# Fitting a nanobody to the helices of an RsbRD domain

How can a nanobody grip a helical surface that mixes greasy side chains with charged ones? It has to cover the nonpolar patches without stranding polar groups away from water. The target here is the RsbT co-antagonist protein RsbRD N-terminal domain-containing protein from Chlorobiaceae, possibly just one domain of it.

Target sequence: MNREIVQLIREKRQIVLDQWKGYVLSLFPSAMKSATPIAQAIEHGLGDVLDSFETTPEKRTAALSGVIRILAVQSFSPSKSMSVFFALRSILREIGGSGKRQIKQKHWDEFQTSMEQLTLEAFDSYMVHREKIYQLKVDESLRQSFMTRRGTRA

Starting nanobody: EVQLVESGGGLVQPGGSLRLSCAASGFPDFAYLVIGWVRRAPGKGEELVAYIYVFTEGTDYADSVKGRFTISADISKNTAYLQMNSLRVEDTAVYYCAKLLSWSGLEFDHWGQGTLVTVSS

Predicted starting complex, target first:
């Protein structure tokens, strides 16, 4: 992850987290915006993702999975779920443009590439969780079909 | 240059409807903006009426307008809308389109010029 962007996140962490949380919670019904367990889990998960940019790829993957697990079980579209990472880029560019630090376009370009890779990792994690949901539906359908056949023959 | 331009205000009778438009230009990431409508009635302070997260379509409304007003956005036109139904005399105000900077502080970094809505017999 680009060092200049990581430093921006460190310096402005609470502002970035607040705006990013607001974006993610906007996917949920208005009642979800309060201090619900899901909203608290989202805030914690987003904070872990922000903190993971200074860490190993393994810790970043773990932090990402925590957030994505919550999003994958919701009814909103995959594109809205993945947009969360595009929103982070937009939030950081806005905050970085208003700060005392001049961040050169080269650093934003490197960050863009990193965010593209993060989004692809998020998509892979998302599909793992969606596949688990589909498998549960298939297993239930097969169980009901098996039970019907046994009952009919019994 | 970034701009927000309101249109659609006018004179309407109580119970009537109006649709306000907010055309945005010069913003690099319109889809990731939070756009709000703020109104100022004569002798009263500013009230955030509604806002929308453009891409997610997440919305919220002031209690005073819930069920009567609907905010929406069209990314292909870089435009946000406020559909105002069942208008009341107390809805009379100048309506401003604004870009929200902070969700918690009602902070705005860009404003339109305003459009007047008058609800009167």
């Amino acid at each position: 992850m680009n060092r200049e962007i990581v430093q921006l996140i460190r310096e402005k962490r609470q502002i970035v987290l607040d705006q990013w949380k607001g974006y993610v919670l906007s996917l949920f019904p208005s009642a979800m915006k309060s201090a619900t367990p899901i909203a608290q889990a989202i805030e914690h998960g987003l904070g872990d993702v922000l903190d993971s940019f200074e860490t190993t790829p393994e810790k970043r993957t773990a932090a990402l999975s925590g957030v994505i697990r919550i999003l994958a079980v919701q009814s909103f579209s995959p594109s809205k779920s993945m947009s969360v990472f595009f929103a982070l880029r937009s939030i950081l560019r806005e905050i970085g443009g208003s700060g005392k630090r001049q961040i050169k376009q080269k650093h934003w370009d490197e960050f863009q590439t990193s965010m593209e890779q993060l989004t692809l990792e998020a998509f892979d994690s998302y599909m793992v969780h969606r596949e688990k949901i589909y498998q549960l539906k298939v297993d239930e359908s097969l169980r009901q079909s098996f039970m019907t056949r046994r009952g009919t023959r019994a | 240059e970034v701009q927000l331009v309101e249109s659609g205000g006018g004179l309407v009778q109580p119970g009537g409807s109006l649709r306000l438009s907010c055309a945005a230009s010069g913003f690099p990431d319109f889809a990731y903006l939070v756009i709000g409508w703020v109104r100022r009635a004569p002798g009263k302070g500013e009230e955030l009426v509604a806002y929308i997260y453009v891409f997610t379509e997440g919305t919220d409304y002031a209690d005073s307008v819930k069920g009567r007003f609907t905010i929406s956005a069209d990314i292909s036109k870089n435009t946000a809308y406020l559909q105002m139904n069942s208008l009341r005399v107390e809805d009379t105000a100048v309506y401003y389109c604004a870009k929200l900077l902070s969700w918690s502080g009602l902070e705005f970094d860009h404003w339109g010029q305003g459009t007047l809505v008058t609800v009167s017999s």

All structures and binding effects here are computed, and none is measured. Residues are numbered sequentially along each chain, not by an antibody scheme. Each round edits the parent sequence, the best design so far, and is compared with it. Edits carry forward only where stated.

## CDR1, CDR2 and the surface around target Tyr23

Problem: Binder Phe55 rests against target Lys80 and Ser83, while Gly58 grazes target Ser26. Would F55N/G58K bind better or worse than the parent sequence?

Solution: Worse, by prediction. Asn55 hydrogen-bonds to target Tyr23 and Lys80, and Lys58 to the target's Ser30 backbone. But the pose shifts, and target Lys80 loses its hydrogen bond to binder Thr56 and salt bridge to binder Glu57, which may outweigh the gains.

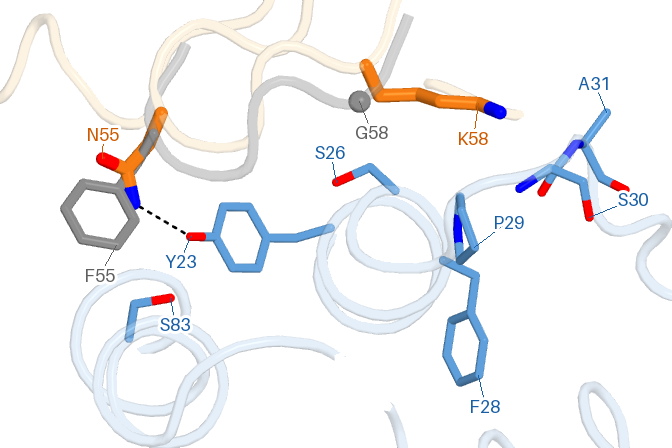
F55N/G58K near target Tyr23, Ser26 and Ser30, with old side chains gray, new ones orange and target residues blue. Throughout, dashed lines are the polar contacts of just the one model drawn; the text follows the consensus of the predictions, so the two can differ.

Problem: Binder Tyr32 lies on target Tyr23, Phe86, Ala87 and Ser90, and Phe55 on target Lys80 and Ser83. Is there any binding penalty from Y32F/F55L?

Solution: Yes, a large predicted penalty. Phe32 keeps the same neighbors, while Leu55 retains only target Ser83. Reduced packing at 55 may contribute, but the contacts hardly explain so large a drop.

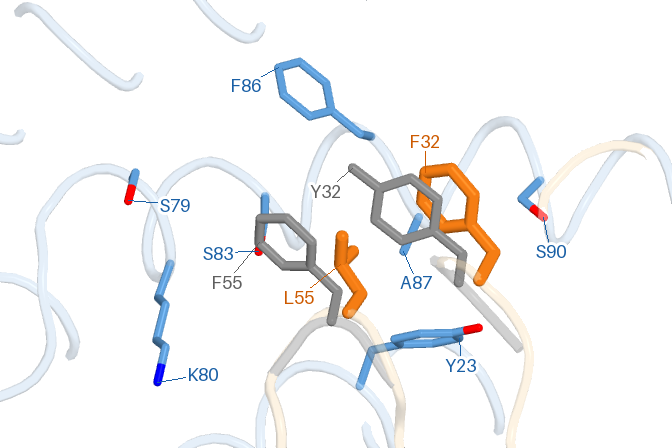
Y32F/F55L beside target Tyr23, Lys80, Ser83 and Phe86.

Problem: Binder Tyr32 covers the target's Tyr23 and Phe86 patch. Binder Thr56 touches target Tyr23 and Leu27 and hydrogen-bonds to Ser26 and Lys80. Does Y32R/T56H strengthen binding?

Solution: No, predicted binding gets far weaker, and no reliable pose emerges. A charge on a largely nonpolar patch, or a ring replacing compact threonine, could be responsible.

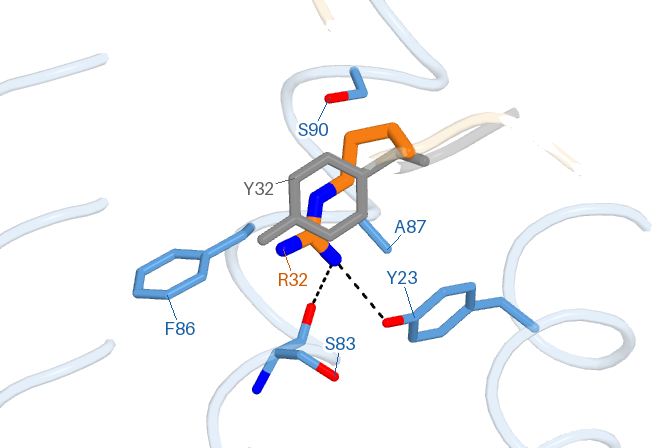
Y32R among target Tyr23, Phe86, Ala87 and Ser90.

Problem: Y32V/T59S replaces that same binder tyrosine along with Thr59, which skims target Ser30 and Lys33. Would it bind better or worse?

Solution: Far worse in the prediction, with the binder's placement uncertain. Valine is nonpolar but probably too short to cover what a ring covers, though the serine may also matter.

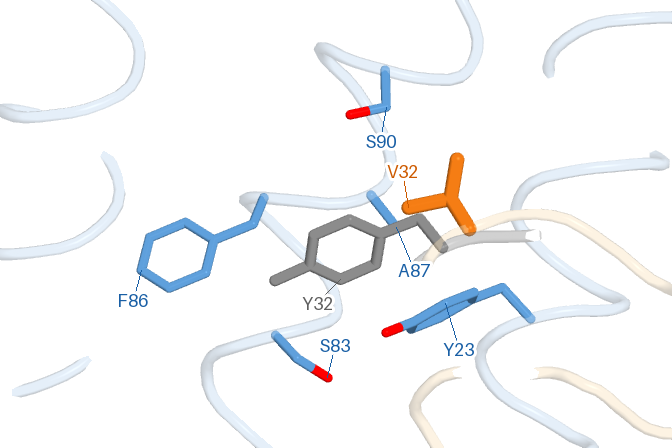
Y32V facing target Tyr23, Phe86 and Ala87.

Problem: Binder Tyr53 lies over target Gly22, Tyr23 and Ser26, hydrogen-bonding to the glycine's backbone. Binder Trp103 brushes target Asp18 and Gln19. Does Y53R/W103F carry a penalty?

Solution: Yes, a heavy one is predicted, without a dependable pose. Glycine leaves a flat spot on a helix, which may suit a ring better than flexible arginine.

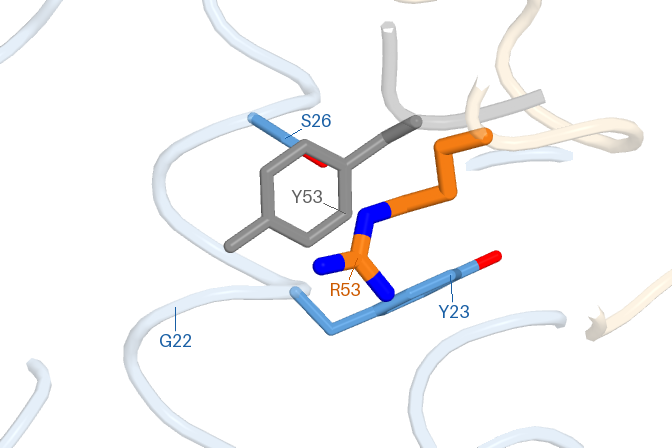
Y53R beside target Gly22, Tyr23 and Ser26.

Problem: Binder Phe55 meets target Lys80 and Ser83, and Gly58 just reaches target Ser26. Does F55L/G58R strengthen binding?

Solution: No, computed binding is much weaker, and the pose is unresolved. Leu55 now appears in two poor variants, making it a suspect, though neither isolates it.

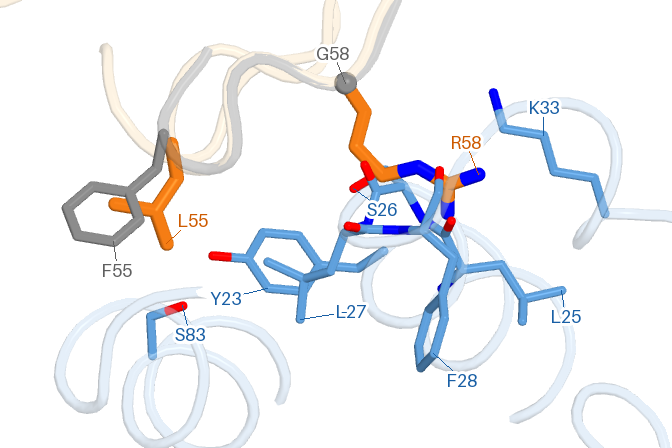
F55L/G58R laid onto the parent's pose, near target Tyr23, Ser26 and Ser83.

## From target Glu94 to the loop around Ser30

Problem: Binder Pro28 has no steady contact, while Tyr32 sits on target Tyr23, Phe86, Ala87 and Ser90. Would P28Y/Y32F bind better or worse?

Solution: Better, by prediction, and both edits enter the parent sequence. Tyr28 leans on target Arg93 and Glu94, with a backbone hydrogen bond to the latter. Phe32 keeps its patch and adds target Ser83. Binder Phe27, Leu101 and Trp103 gain contacts with target Glu94, Ile15 and Asp18 respectively. The salt bridges of binder Glu57 and Lys99 disappear, as does binder Asp109's like-charge approach to target Glu94. Replacing proline frees a backbone NH, and a ring can lie along the carbon stems of charged residues, so Tyr28 plausibly helps, although either edit could contribute.

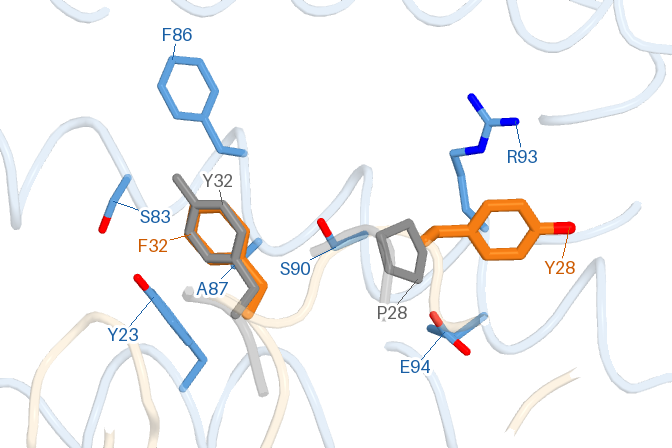
P28Y/Y32F with target Tyr23, Phe86, Arg93 and Glu94.

Problem: Binder Thr56 nestles against target Tyr23 and Leu27 and hydrogen-bonds to Ser26 and Lys80. Binder Ser102 grazes target Ile15 and Asp18. Any penalty from T56K/S102T?

Solution: Yes, a large computed penalty, with no trustworthy pose. Lysine may be too long for threonine's niche, and it lacks the hydroxyl.

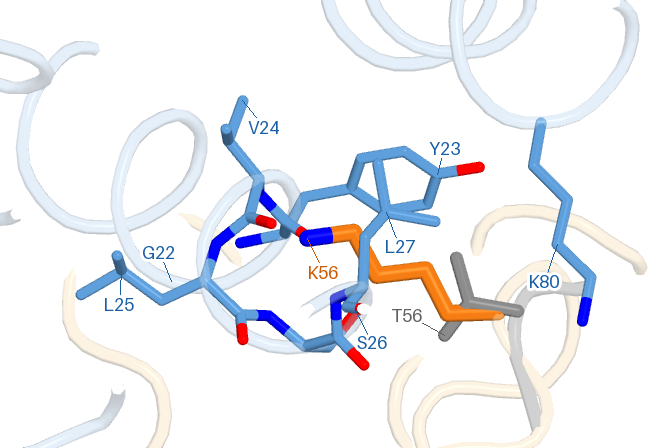
T56K laid onto the parent's pose, by target Tyr23, Ser26 and Leu27.

Problem: Binder Tyr53 hydrogen-bonds to the target's Gly22 backbone, while Leu101 touches target Ile15 and bonds through its backbone to Gln19. Does Y53W/L101R strengthen binding?

Solution: No, modelled binding gets weaker. Trp53 covers target Gly22, Tyr23 and Ser26 without the hydrogen bond. Arg101 keeps its backbone bond but leaves target Ile15, and binder Phe27 leaves target Glu94. Lost packing is a plausible cause.

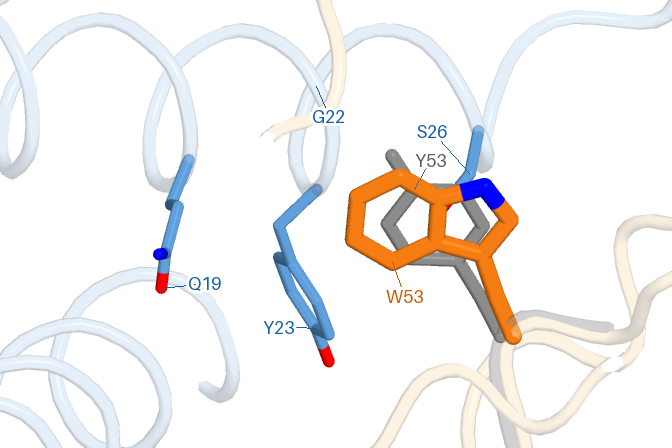
Y53W near target Gln19, Gly22, Tyr23 and Ser26.

Problem: Binder Phe55 now rests on target Ser83, and Gly58 still skims target Ser26. Would F55R/G58K bind better or worse?

Solution: Better in the prediction, and both edits carry forward. Arg55 only brushes target Tyr23. Lys58 lies along target Ser26 and hydrogen-bonds to the backbone of target Phe28, Pro29 and Ser30. Binder Thr56 trades its target Lys80 bond for packing against Ser26, and binder Trp103 loses some packing. Lysine's amine suits exposed loop carbonyls, which may explain the gain. Yet F55N/G58K fares worse on the starting design, so the partner edit or the parent sequence seems to matter.

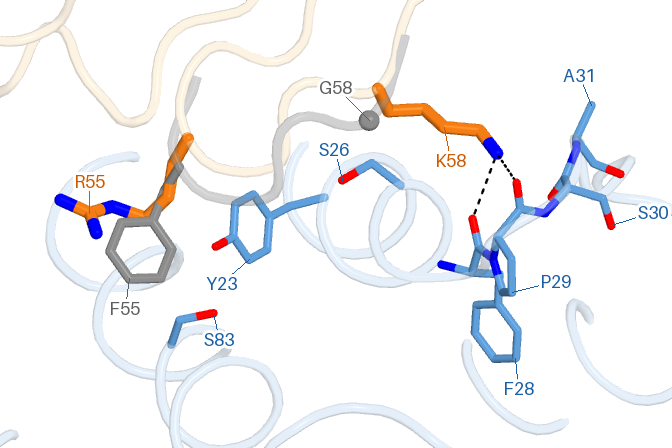
F55R/G58K with target Tyr23, Ser26, Phe28, Pro29 and Ser30.

## The aromatic contacts and the CDR3 edge

Problem: Binder Tyr28 contacts target Ser90, Arg93 and Glu94, while Tyr53 covers target Gly22, Tyr23 and Ser26. Is there a penalty from Y28L/Y53W?

Solution: Yes, a large one is expected. Leu28 keeps the backbone bond to target Glu94 but packs only against Arg93, and Trp53 lacks the bond to target Gly22. Binder Phe27 also leaves target Glu94. These losses apparently outweigh new contacts from binder Trp103 and Ser104.

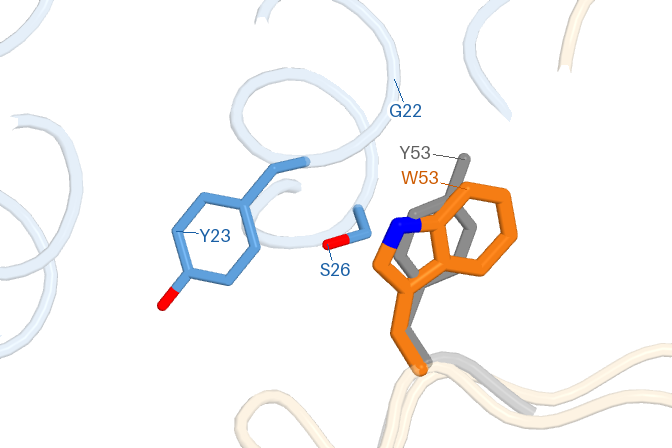
Y53W over target Gly22, Tyr23 and Ser26.

Problem: Binder Phe32 sits on target Tyr23, Phe86, Ala87 and Ser90, and Ser102 now hydrogen-bonds to target Asp18. Does F32Y/S102D strengthen binding?

Solution: No, predicted binding weakens greatly. Tyr32 keeps the same partners, but Asp102 has no steady contact. Binder Tyr53 and Trp103 lose bonds to target Gly22 and Asp18 respectively. Repulsion between the aspartates is a likely contributor.

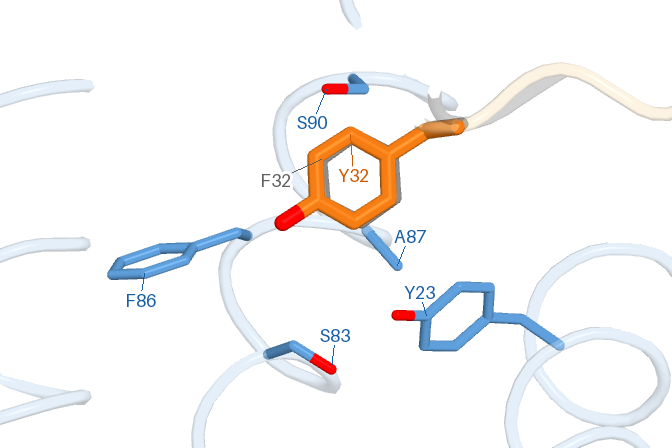
F32Y against target Tyr23, Phe86, Ala87 and Ser90.

Problem: Binder Tyr53 covers target Gly22, Tyr23 and Ser26 and bonds to the glycine's backbone. Binder Gly105 has no steady contact. Would Y53F/G105K bind better or worse?

Solution: Better, as computed, and both edits join the parent sequence. Phe53 gives up the hydrogen bond but adds target Met32, which binder Lys58 also reaches. Binder Arg55 and Trp103 settle against target Tyr23 and Gly22 respectively. Broader nonpolar packing may repay the lost bond. Lys105 finds no steady partner, though an indirect effect remains possible.

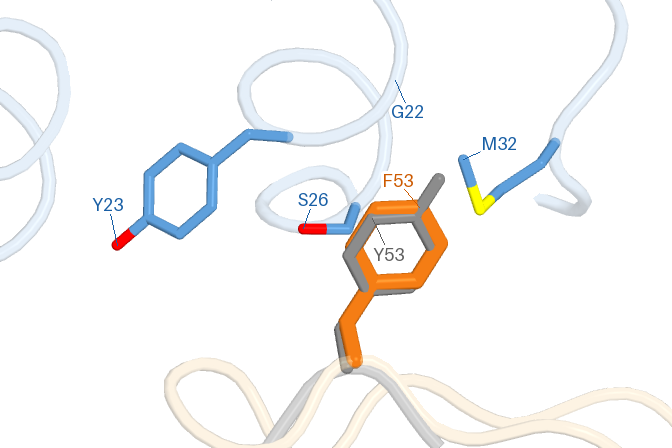
Y53F with target Gly22, Tyr23, Ser26 and Met32.

Problem: Binder Arg55 leans on target Tyr23, and Ser104 bonds to target Asp18 through both backbone and side chain. Any penalty from R55E/S104E?

Solution: Yes, a predicted penalty. Glu55 still touches target Tyr23. Glu104 keeps the backbone bond and gains a salt bridge to target Lys21 and a hydrogen bond to Ser34. However, it puts negative charge beside target Asp18, which may cancel those gains, and the charge reversal at 55 could also cost.

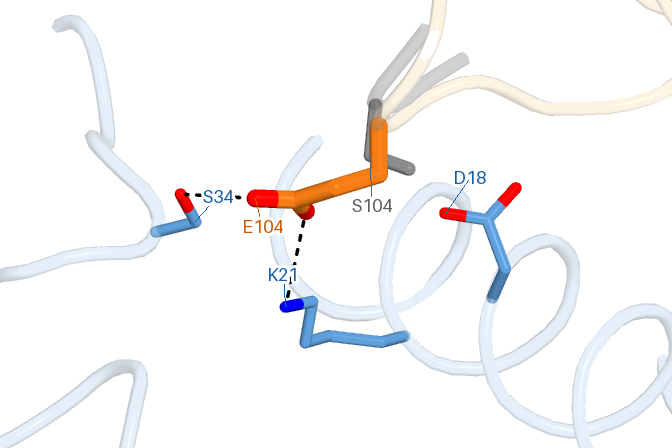
S104E among target Asp18, Lys21 and Ser34.

Problem: Binder Tyr28 lies along target Arg93 and Glu94, while Phe53 spans target Gly22, Tyr23, Ser26 and Met32. Does Y28Q/F53I strengthen binding?

Solution: No, modelled binding is far weaker. Gln28 keeps those contacts and adds a hydrogen bond to target Arg93, but Ile53 reaches only target Ser26. Binder Thr56, Lys58 and Trp103 also lose packing. A branched side chain probably cannot replace the ring's broad face.

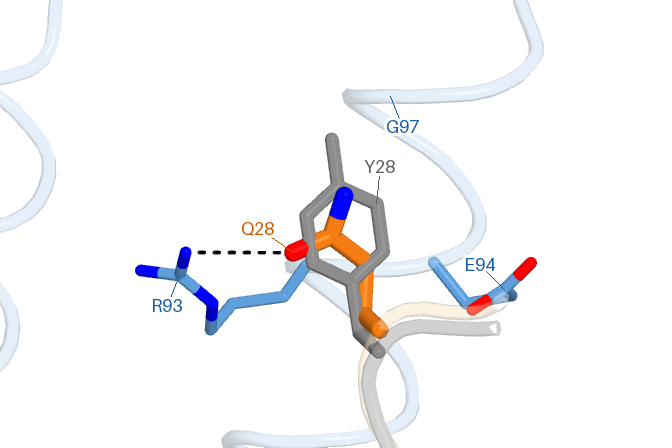
Y28Q beside target Arg93, Glu94 and Gly97.

Problem: Binder Phe53 stretches from target Gly22 to Met32, and Leu101 touches target Ile15. Would F53W/L101K bind better or worse?

Solution: Worse, by prediction. Lys101 keeps a backbone bond to target Gln19 but leaves Ile15, while binder Trp53, Lys58 and Trp103 all miss target Met32. As with Y53W/L101R, reduced nonpolar contact may be responsible.

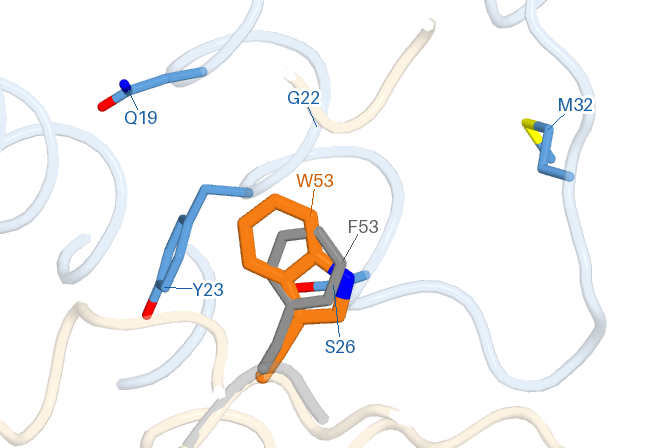
F53W near target Gly22, Tyr23, Ser26 and Met32.

Problem: Binder Tyr28 rests on target Arg93 and Glu94, and Phe53 on the target patch that includes Met32. Does Y28R/F53W bring a penalty?

Solution: Yes, a large computed one. Arg28 preserves the contacts but brings positive charge close to target Arg93. Binder Trp53, Lys58 and Trp103 again miss target Met32. Repulsion may compound the lost packing.

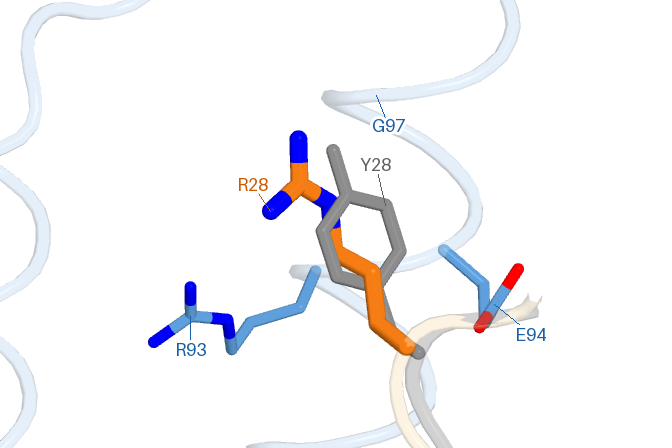
Y28R alongside target Arg93, Glu94 and Gly97.

Problem: Binder Thr56 touches target Tyr23, Ser26 and Leu27, hydrogen-bonding to the serine, while Ser102 bonds to target Asp18. Does T56L/S102K strengthen binding?

Solution: No, predicted binding gets far weaker. Leu56 keeps the packing and Lys102 meets target Ile15, but both hydrogen bonds vanish. Binder Phe53, Arg55 and Lys58 lose contacts too. One or both small hydroxyl side chains seem hard to replace with bulk.

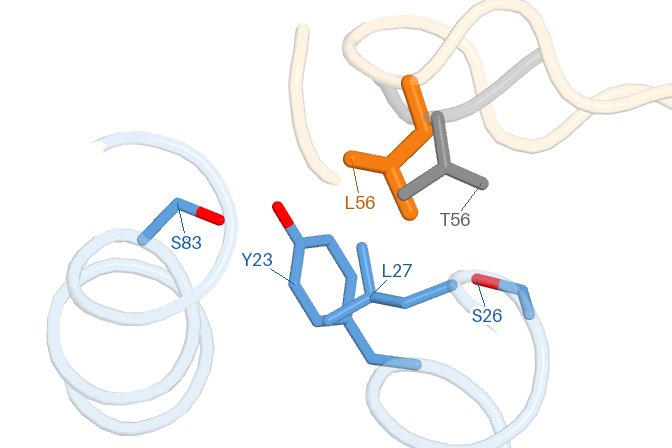
T56L beside target Tyr23, Ser26 and Leu27.

## The whole interface

The best design comes from the Y53F/G105K round and carries P28Y/Y32F/Y53F/F55R/G58K/G105K. It is predicted to bind far better than the start, with a confidently modelled interface.

Final sequence: EVQLVESGGGLVQPGGSLRLSCAASGFYDFAFLVIGWVRRAPGKGEELVAYIFVRTEKTDYADSVKGRFTISADISKNTAYLQMNSLRVEDTAVYYCAKLLSWSKLEFDHWGQGTLVTVSS

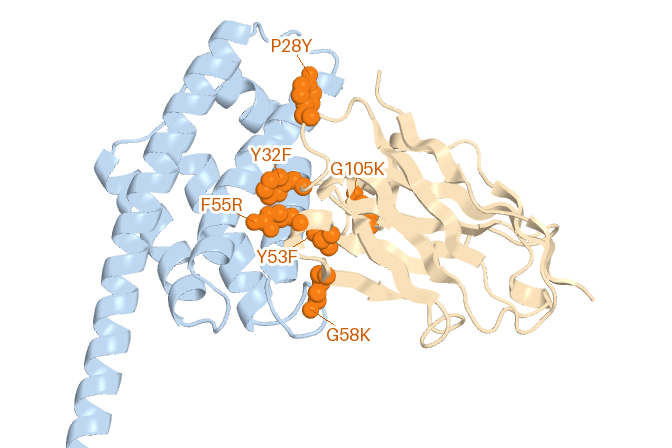
The final complex, with the target pale blue, the binder pale orange and side chains that differ from the start as orange spheres.

Because every round pairs two edits, preferences at single positions are inferences. The predictions favor three binder rings: Tyr28 along target Arg93 and Glu94, Phe32 on the target's Tyr23 and Phe86 patch, and Phe53 between target Gly22 and Met32. In CDR2 they also favor Thr56 bonding to target Ser26, and Lys58 reaching the target's loop backbone, accompanied by Arg55. In CDR3, Leu101 covers target Ile15, Trp103 spreads across target Lys21, Gly22, Leu25 and Met32, and the small hydroxyl side chains of Ser102 and Ser104 bond to target Asp18.

The predictions disfavor variants that put acids beside target Asp18 or arginine beside target Arg93. On the binder, they also disfavor those that remove a ring at 28, 32 or 53, enlarge 53 to tryptophan, place leucine at 55, add bulk at 56 or put a positive charge at 101. Overall, they favor broad packing edged with well-matched hydrogen bonds, even at the cost of a salt bridge.